# Fitting a Minibinder to an Rrf2 Family Regulator

A lone tryptophan stands out among the phenylalanines, isoleucines and glutamates of the largely helical site we are about to explore. It belongs to our target, a bacterial Rrf2 family transcriptional regulator.

Here is the target's sequence: MVFFTIFDQNFIEWIMKINTKIRYGLRTVIEIANSTDPCGILQKDIAANQNISLKYLDTIISSLKLKGILTHAKGKGSGFKLTRKPEEITVYDVYTAFESIIMVDCIDNKDFCDRSCDCCSKDFWNELRTEFVEILSKKTIAQIIHNKQ

And here is our starting minibinder, 91 residues long: GIFRDIIETFLDIMLNGPSEKTIKKFAKAVKKNMNSPDARQLVSVFFYAMIKEKKGDDPSDDELQAELDEFEAELRDSSNFEKLLDWLLSQ

Folding the sequences together gives this model.
């Protein structure tokens, strides 16, 4: 099958990062969202409950804090809480805490376009990116939590 | 877009984990569009990503083609749907 010769390596790498980074980021956000403790949930408890190493979780938490998705709860020895309701946090918000939006290589990559007179490869990657961004932007943390219950 | 059902169902597998429900939705979305060259390309990208995640290394062209051929055969033969389900659940 000829599909192998037309893969966009940048898009494949982006898919791999979604599978790894977004899963850990989402597991972290969901764990915090499910906590009812007004003092938040401690990093060690997130790590234990979600089977994430403390070192890797520290990098995840740092990115989520920088994006403004989570913060320390008030009080000494407090854990983490969300900055807004789970209905107000999208999967896109979590993804963009770690990655920028992918760039479609076929716009500037003549190897894909020169093999096709109709530029359908370029339209394919652009449509795929648009659908991915739209889906991620409409899917909220609250919806993911509801579907898992 | 013509890809929406495939993207949404694949994303549900990645975000919510593989289950009989999410895998059946993905397989149905793919089967509905399996004659489309663009849908086949999208599926091959997802399979490349899943195999690389599992192996920790890039699949060869032959490995990817073998998995895609098996997937297409299972989609066309409904009696093989259980193999597809088992394979996806093992990811």
């Amino acid at each position: 099958m000829v599909f192998f010769t037309i893969f966009d390596q940048n898009f494949i790498e982006w898919i791999m990062k979604i599978n790894t980074k977004i899963r850990y980021g989402l597991r972290t956000v969901i764990e915090i969202a499910n906590s009812t403790d007004p003092c938040g949930i401690l990093q060690k408890d997130i790590a234990a409950n979600q089977n994430i190493s403390l070192k890797y979780l520290d990098t995840i938490i740092s990115s989520l804090k920088l994006k403004g998705i989570l913060t320390h709860a008030k009080g000494k020895g407090s854990g983490f809480k969300l900055t807004r309701k789970p209905e107000e946090i999208t999967v896109y918000d979590v993804y963009t805490a770690f990655e920028s939006i992918i760039m479609v290589d076929c716009i500037d990559n003549k190897d894909f376009c020169d093999r096709s007179c109709d530029c359908c490869s370029k339209d394919f990657w652009n449509e795929l990116r648009t659908e991915f961004v739209e889906i991620l932007s409409k899917k909220t943390i609250a919806q993911i939590i509801h579907n898992k219950q | 877009g013509i890809f929406r059902d495939i993207i949404e169902t694949f994303l549900d597998i990645m975000l919510n984990g593989p289950s009989e429900k999410t895998i059946k939705k993905f397989a149905k979305a793919v089967k509905k569009n399996m004659n489309s060259p663009d849908a086949r390309q999208l599926v091959s990208v997802f399979f490349y990503a899943m195999i690389k995640e599992k192996k920790g290394d890039d699949p060869s062209d032959d490995e990817l083609q073998a998995e895609l051929d098996e997937f297409e055969a299972e989609l066309r033969d409904s009696s093989n749907f259980e193999k597809l389900l088992d394979w996806l659940l093992s990811q």

Every structure and binding effect that follows comes from computation rather than measurement. A script chooses the substitutions, and each variant is built on the running best and compared with it. Substituted residues are always the binder's, and the partners they touch are the target's.

## Helix 1 and the edges of the interface

We begin with p.Glu8Asp/p.Arg40Tyr. In binder helix 1, Glu8 rests against the target's Ile135, while Arg40, in helix 3, has no lasting partner. The variant underperforms in silico. It cannot be placed reliably on the target, so we can only suspect that aspartate is too short, or tyrosine unsuitable.

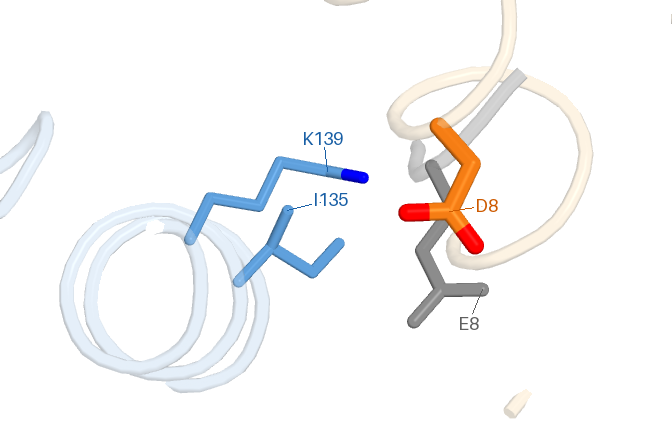
The p.Glu8Asp substitution, with the old side chain gray, the new one orange, and target Ile135 and Lys139 blue. The close-ups each come from a single predicted structure, whose polar contacts are dashed; the text goes by what most predictions agree on, which may be fewer bonds.

Now take p.Asn16Leu/p.Asp61Pro. Asn16, in helix 1, grazes target Ile144, Asn147 and Lys148, and Asp61, in helix 4, just brushes Phe4. This pair ranks higher and becomes the running best. Leu16 settles against target Lys148, and Pro61 makes no steady contact. Leucine may suit the lysine's hydrocarbon stem, or proline may stiffen the binder's backbone; we cannot separate the two.

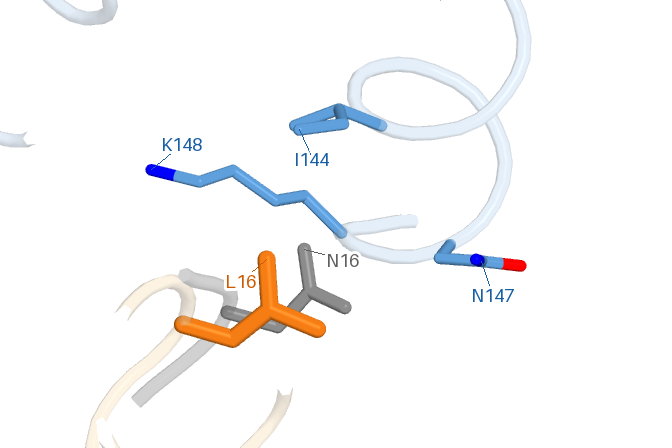
The p.Asn16Leu substitution beside target Ile144, Asn147 and Lys148.

In p.Leu15Ala/p.Ser44Phe, we replace a helix 1 leucine lying against target Ile22 and a helix 3 serine that scarcely reaches Phe4. The change is predicted to destabilize the complex, and no dependable arrangement emerges. Alanine could leave a hydrophobic hollow unfilled, while phenylalanine could crowd its neighbors.

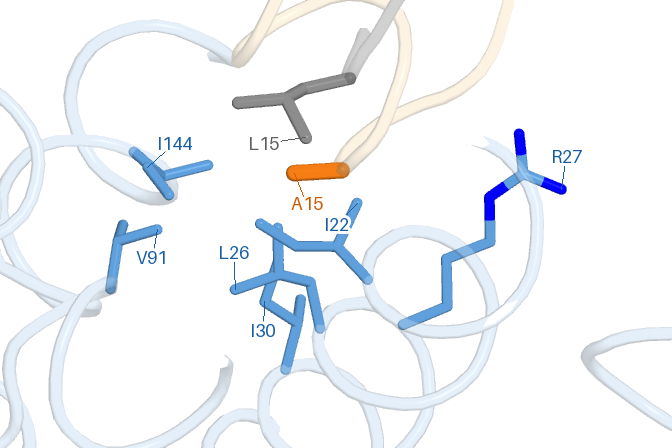
The p.Leu15Ala substitution among target Ile22, Leu26 and Val91.

What about p.Ile7Met/p.Leu16Gln? On helix 1, Ile7 nestles among target Leu128, Glu131, Phe132 and Ile135, and Leu16 meets Lys148. The variant ranks lower. Both new side chains keep those partners, although binder Phe46 loses target Phe132. Perhaps flexible methionine or polar glutamine fits the same surface less snugly.

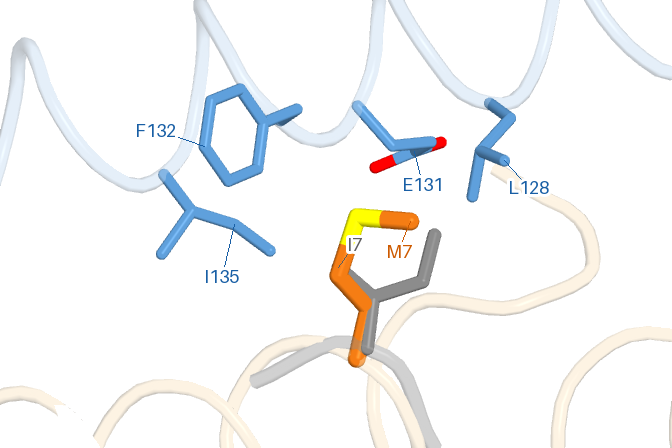
The p.Ile7Met substitution with target Leu128, Glu131, Phe132 and Ile135.

Next is p.Phe10Leu/p.Ser44Trp. Phe10, in helix 1, leans on target Ile15, and Ser44 skims Phe4. These substitutions are expected to reduce affinity, and the binder's position becomes uncertain. Both variants with an aromatic at position 44 fare poorly, which hints at crowding, but each also shrinks a hydrophobic side chain on helix 1.

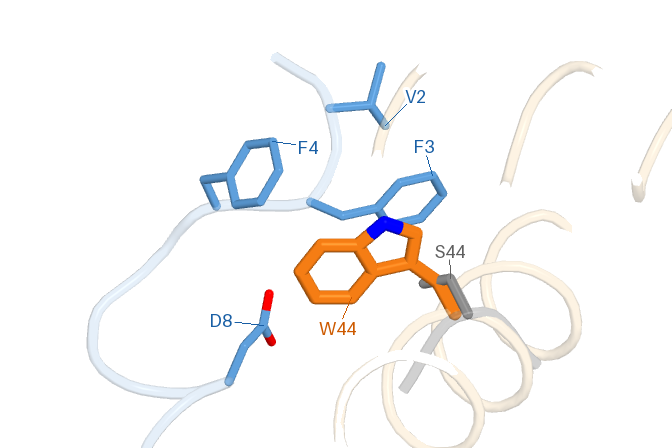
The p.Ser44Trp substitution near target Phe3, Phe4 and Asp8.

## Where helices 1 and 3 face the target

Consider p.Met14Leu/p.Glu53Ile. Met14, in helix 1, touches target Asn19; Glu53, in helix 3, hydrogen-bonds to that asparagine and lies against Met16. The variant ranks about level, so the running best stays. Leu14 reaches target Ile18 as well as Asn19, while Ile53 keeps Met16 but gives up the hydrogen bond. Extra nonpolar contact may offset the polar loss.

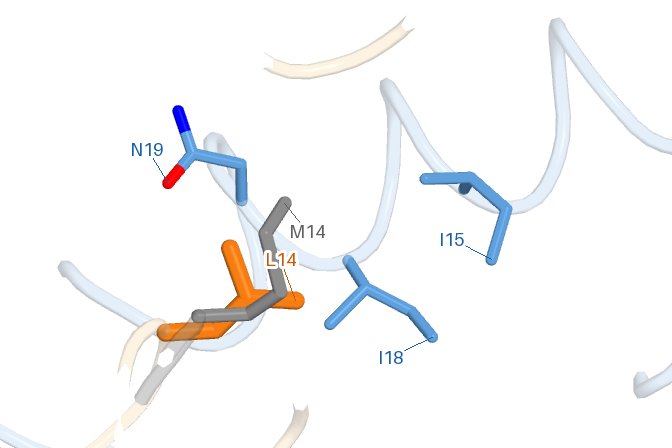
The p.Met14Leu substitution beside target Ile15, Ile18 and Asn19.

With p.Arg4Val/p.Ile7Trp, both changes fall in helix 1. Arg4 forms salt bridges with target Glu131 and Glu134, touches Ile135, and sits near the similarly charged Lys138. Ile7 occupies the patch around target Phe132. In silico, the pair underperforms. There is no trustworthy complex to inspect, but valine cannot form salt bridges, and tryptophan may be too bulky for the patch.

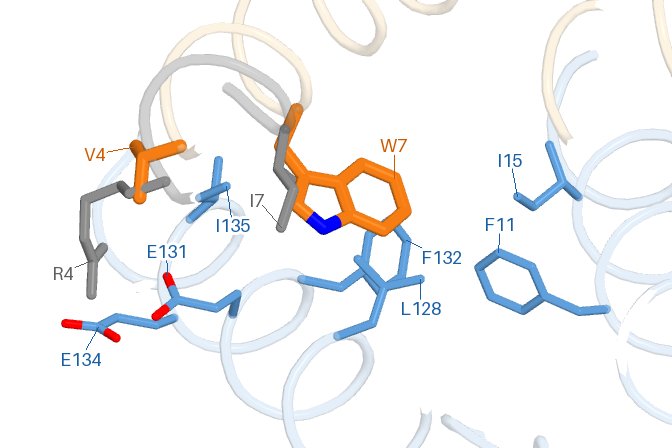
The p.Arg4Val/p.Ile7Trp substitutions with target Leu128, Glu131, Phe132, Glu134 and Ile135.

Over on helix 3, p.Leu42Lys/p.Tyr48Asn replaces the residues resting on target Leu128 and Ile12, respectively. The variant ranks far lower, with no convincing placement on the target. Both partners are hydrophobic, so the likely costs are burying lysine's charge and losing tyrosine's broad ring.

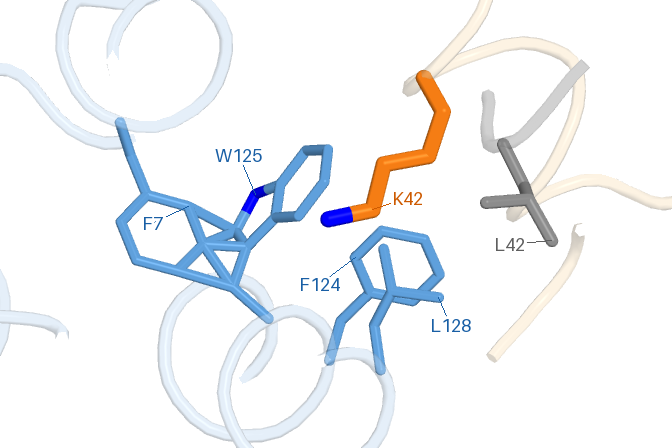
The p.Leu42Lys substitution, overlaid on the earlier design's pose, with target Phe124, Trp125 and Leu128.

Staying on that helix, we have p.Gln41Met/p.Phe46Leu. Gln41 lies against target Phe124, and Phe46 against Phe132. Together the substitutions are predicted to stabilize the complex, and we carry both forward. Met41 spans target Ile6, Phe7 and Phe124, whereas Leu46 only grazes Phe132. Elsewhere, binder Phe10, Leu11 and Glu53 pick up target Phe132, Ile18 and Thr20, respectively. Methionine plausibly suits these aromatic surroundings better than an amide, and the smaller leucine may let its neighbors settle closer.

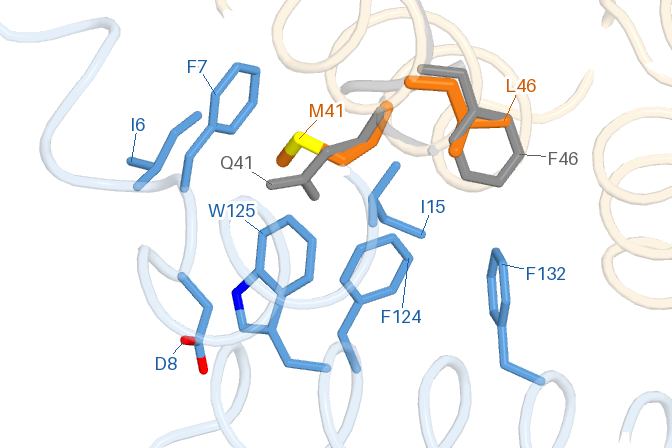
The p.Gln41Met/p.Phe46Leu substitutions among target Ile6, Phe7, Phe124 and Phe132.

Then comes p.Ile7Leu/p.Asp38Lys. Ile7 currently touches target Glu131, Phe132 and Ile135, and Asp38, in helix 3, touches Phe124. This variant outperforms the running best in silico and takes its place. Both positions keep their partners, and Lys38 adds a salt bridge to target Glu127. Binder Glu8 gains contact with target Lys139, and binder Met14 with Ile15 and Ile18, while binder Phe10 and Leu11 shed contacts. Turning a negative charge positive near a glutamate is an appealing explanation, though leucine may contribute too.

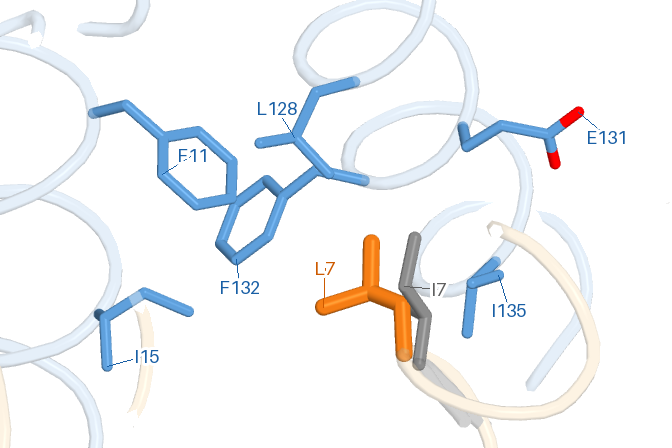
The p.Ile7Leu substitution beside target Glu131, Phe132 and Ile135.

## Helix 3 and its neighbors, helices 1 and 4

Let's turn to p.Glu53Lys/p.Leu64Ile. Glu53 lies along target Met16, Asn19 and Thr20, while Leu64, in helix 4, now lacks a regular partner. The prediction is reduced affinity. Lys53 retains only Met16, and Ile64 finds nothing lasting. Losing the polar neighbors may matter, but so may placing isoleucine, with its branch close to the backbone, in a helix.

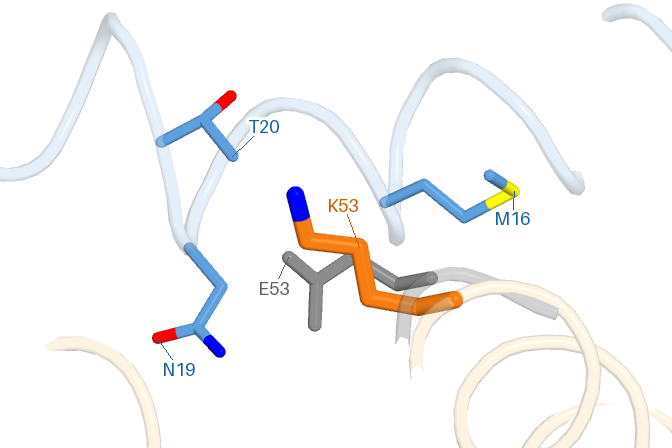
The p.Glu53Lys substitution with target Met16, Asn19 and Thr20.

In p.Met41His/p.Leu46Gln, we exchange a methionine that touches target Phe124 and a leucine that now touches Ile15. The pair is predicted to destabilize the complex severely, and the binding geometry is left unresolved. Presumably these more polar side chains pay to shed water and get little back from hydrophobic partners.

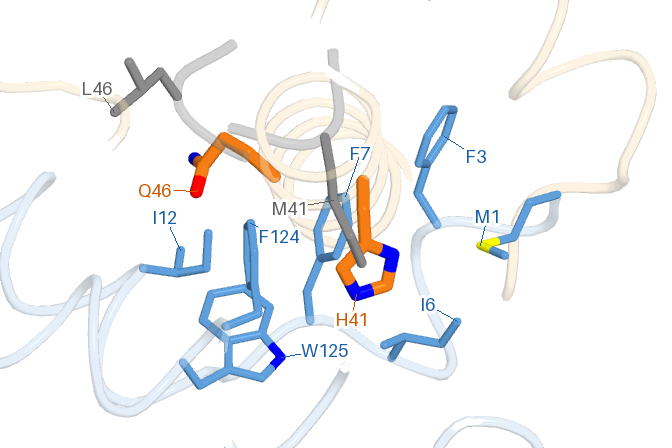
The p.Met41His/p.Leu46Gln substitutions, overlaid on the earlier design's pose, with target Phe7, Ile12, Phe124 and Trp125.

Now consider p.Phe3Ile/p.Glu53Lys. Phe3, early in helix 1, contacts target Phe124, Glu127, Leu128 and Glu131; Glu53 still meets Met16, Asn19 and Thr20. The ranking is essentially unchanged, and we keep the running best. Ile3 preserves the ring's partners, Lys53 again holds only Met16, and binder Leu7 gains target Phe11. Either lysine costs little here, or isoleucine at position 3 compensates for it.

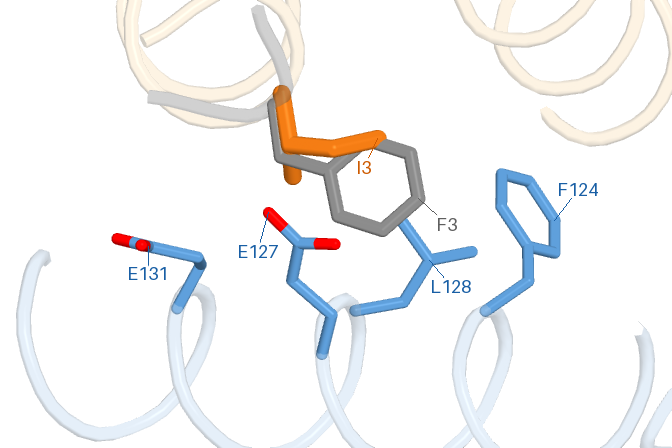
The p.Phe3Ile substitution among target Phe124, Glu127, Leu128 and Glu131.

How does p.Leu16Phe/p.Leu64Ile fare? Leu16 now rests on target Ile144 and Asn147, and Leu64 has no stable contact. It ranks lower. Phe16 keeps only Ile144, Ile64 reaches target Phe4, and binder Glu53 loses target Thr20. The rigid ring may fit poorly, although Ile64, shared with another lower-ranking variant, is also a suspect.

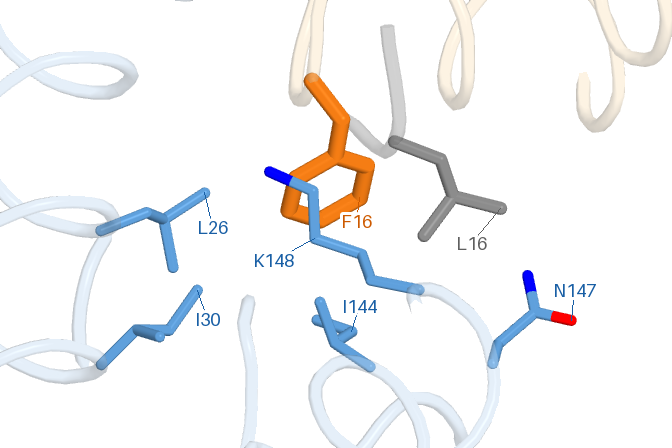
The p.Leu16Phe substitution near target Ile144, Asn147 and Lys148.

With p.Leu7Met/p.Met41Tyr, we alter the leucine against target Glu131, Phe132 and Ile135, and the methionine against Phe124. The variant underperforms by a wide margin in silico. Met7 keeps Phe132 but trades its other partners for Leu128. Tyr41 keeps Phe124, adds target Phe4 and hydrogen-bonds to Asp8. Among other rearrangements, binder Val45 and Tyr48 both lose target Phe7. The new hydrogen bond apparently cannot repay the disturbed packing.

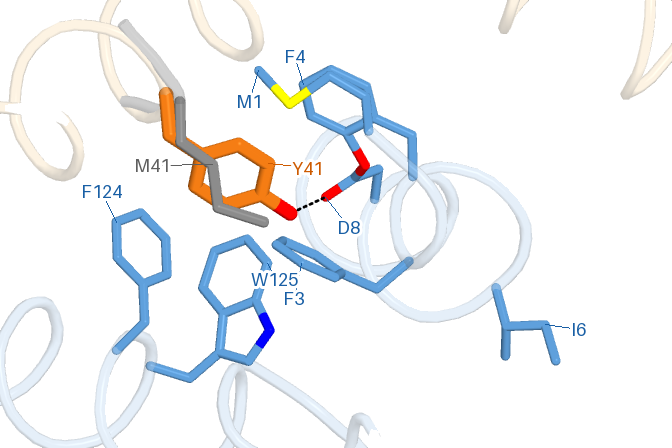
The p.Met41Tyr substitution with target Phe4, Asp8 and Phe124.

Take p.Ala49Ser/p.Leu64Arg. Ala49, in helix 3, tucks against target Ile12 and Ile15, while Leu64 remains without a steady partner. This combination is expected to reduce affinity sharply. The binder shifts: Ser49 touches target Ile15 and Met16 and hydrogen-bonds to Asn19, and Arg64 meets Ile12. Binder Glu53 gains a salt bridge to target Arg23, but binder Glu8 loses its bridge to Lys139. A hydroxyl in a snug hydrophobic spot, or the long arginine, may push the binder into a poorer fit.

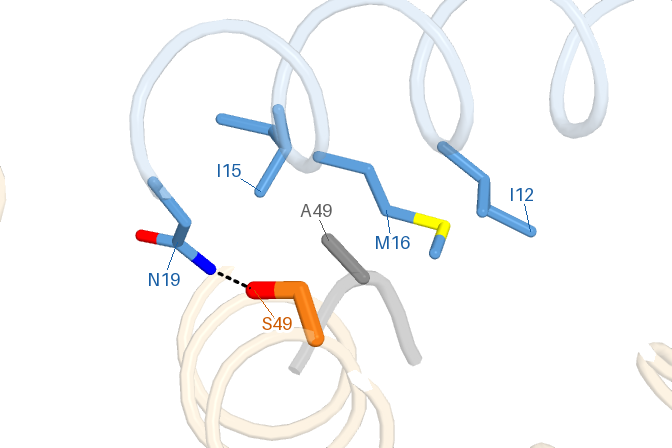
The p.Ala49Ser substitution beside target Ile12, Ile15, Met16 and Asn19.

## The whole interface

The overall best design carries p.Ile7Leu/p.Asn16Leu/p.Asp38Lys/p.Gln41Met/p.Phe46Leu/p.Asp61Pro. It ranks far higher than the start, and its interface is predicted with confidence.

Its sequence is: GIFRDILETFLDIMLLGPSEKTIKKFAKAVKKNMNSPKARMLVSVLFYAMIKEKKGDDPSPDELQAELDEFEAELRDSSNFEKLLDWLLSQ

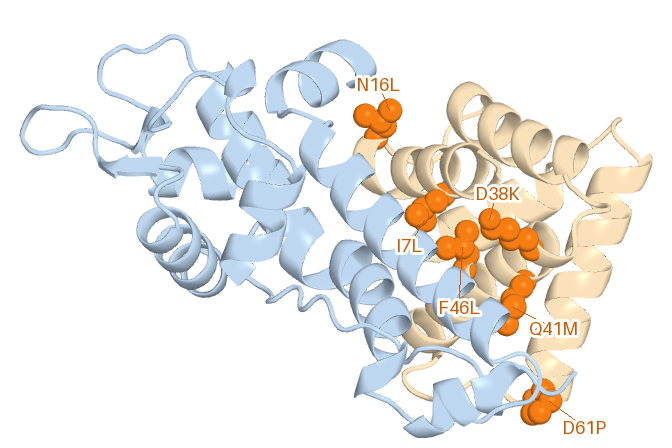
The final complex, with the target pale blue, the binder pale orange, and side chains that differ from the start as orange spheres.

So what does this target want? Because the substitutions come in pairs, lessons about single positions remain inferences. The predictions favor a hydrophobic center of moderately sized side chains. On binder helix 1, Leu7 and Leu11 cover target Phe132 and Ile135, Leu15 meets Val91, and Leu16 meets Ile144. On helix 3, Met41 and Leu42 engage target Phe124 and Leu128, and Val45 touches our opening tryptophan, Trp125. Binder Leu46, the aromatic Tyr48 and the small Ala49 cover the stretch around target Ile12 and Ile15.

Around that center, the predictions favor complementary charges: binder Arg4 facing target Glu131 and Glu134, Lys38 facing target Glu127, and Glu8 and Asp12 facing target Lys139. Binder positions 3, 14 and 53 appear to allow some latitude.

They disfavor variants with aromatics at binder positions 7, 16, 41 or 44, methionine at 7, isoleucine or arginine at 64, or shortened side chains at 4, 8, 10 or 15. Above all, they argue against putting more polar or charged residues on the hydrophobic face of helix 3, at positions 41, 42, 46, 48 and 49, even when a new hydrogen bond is on offer.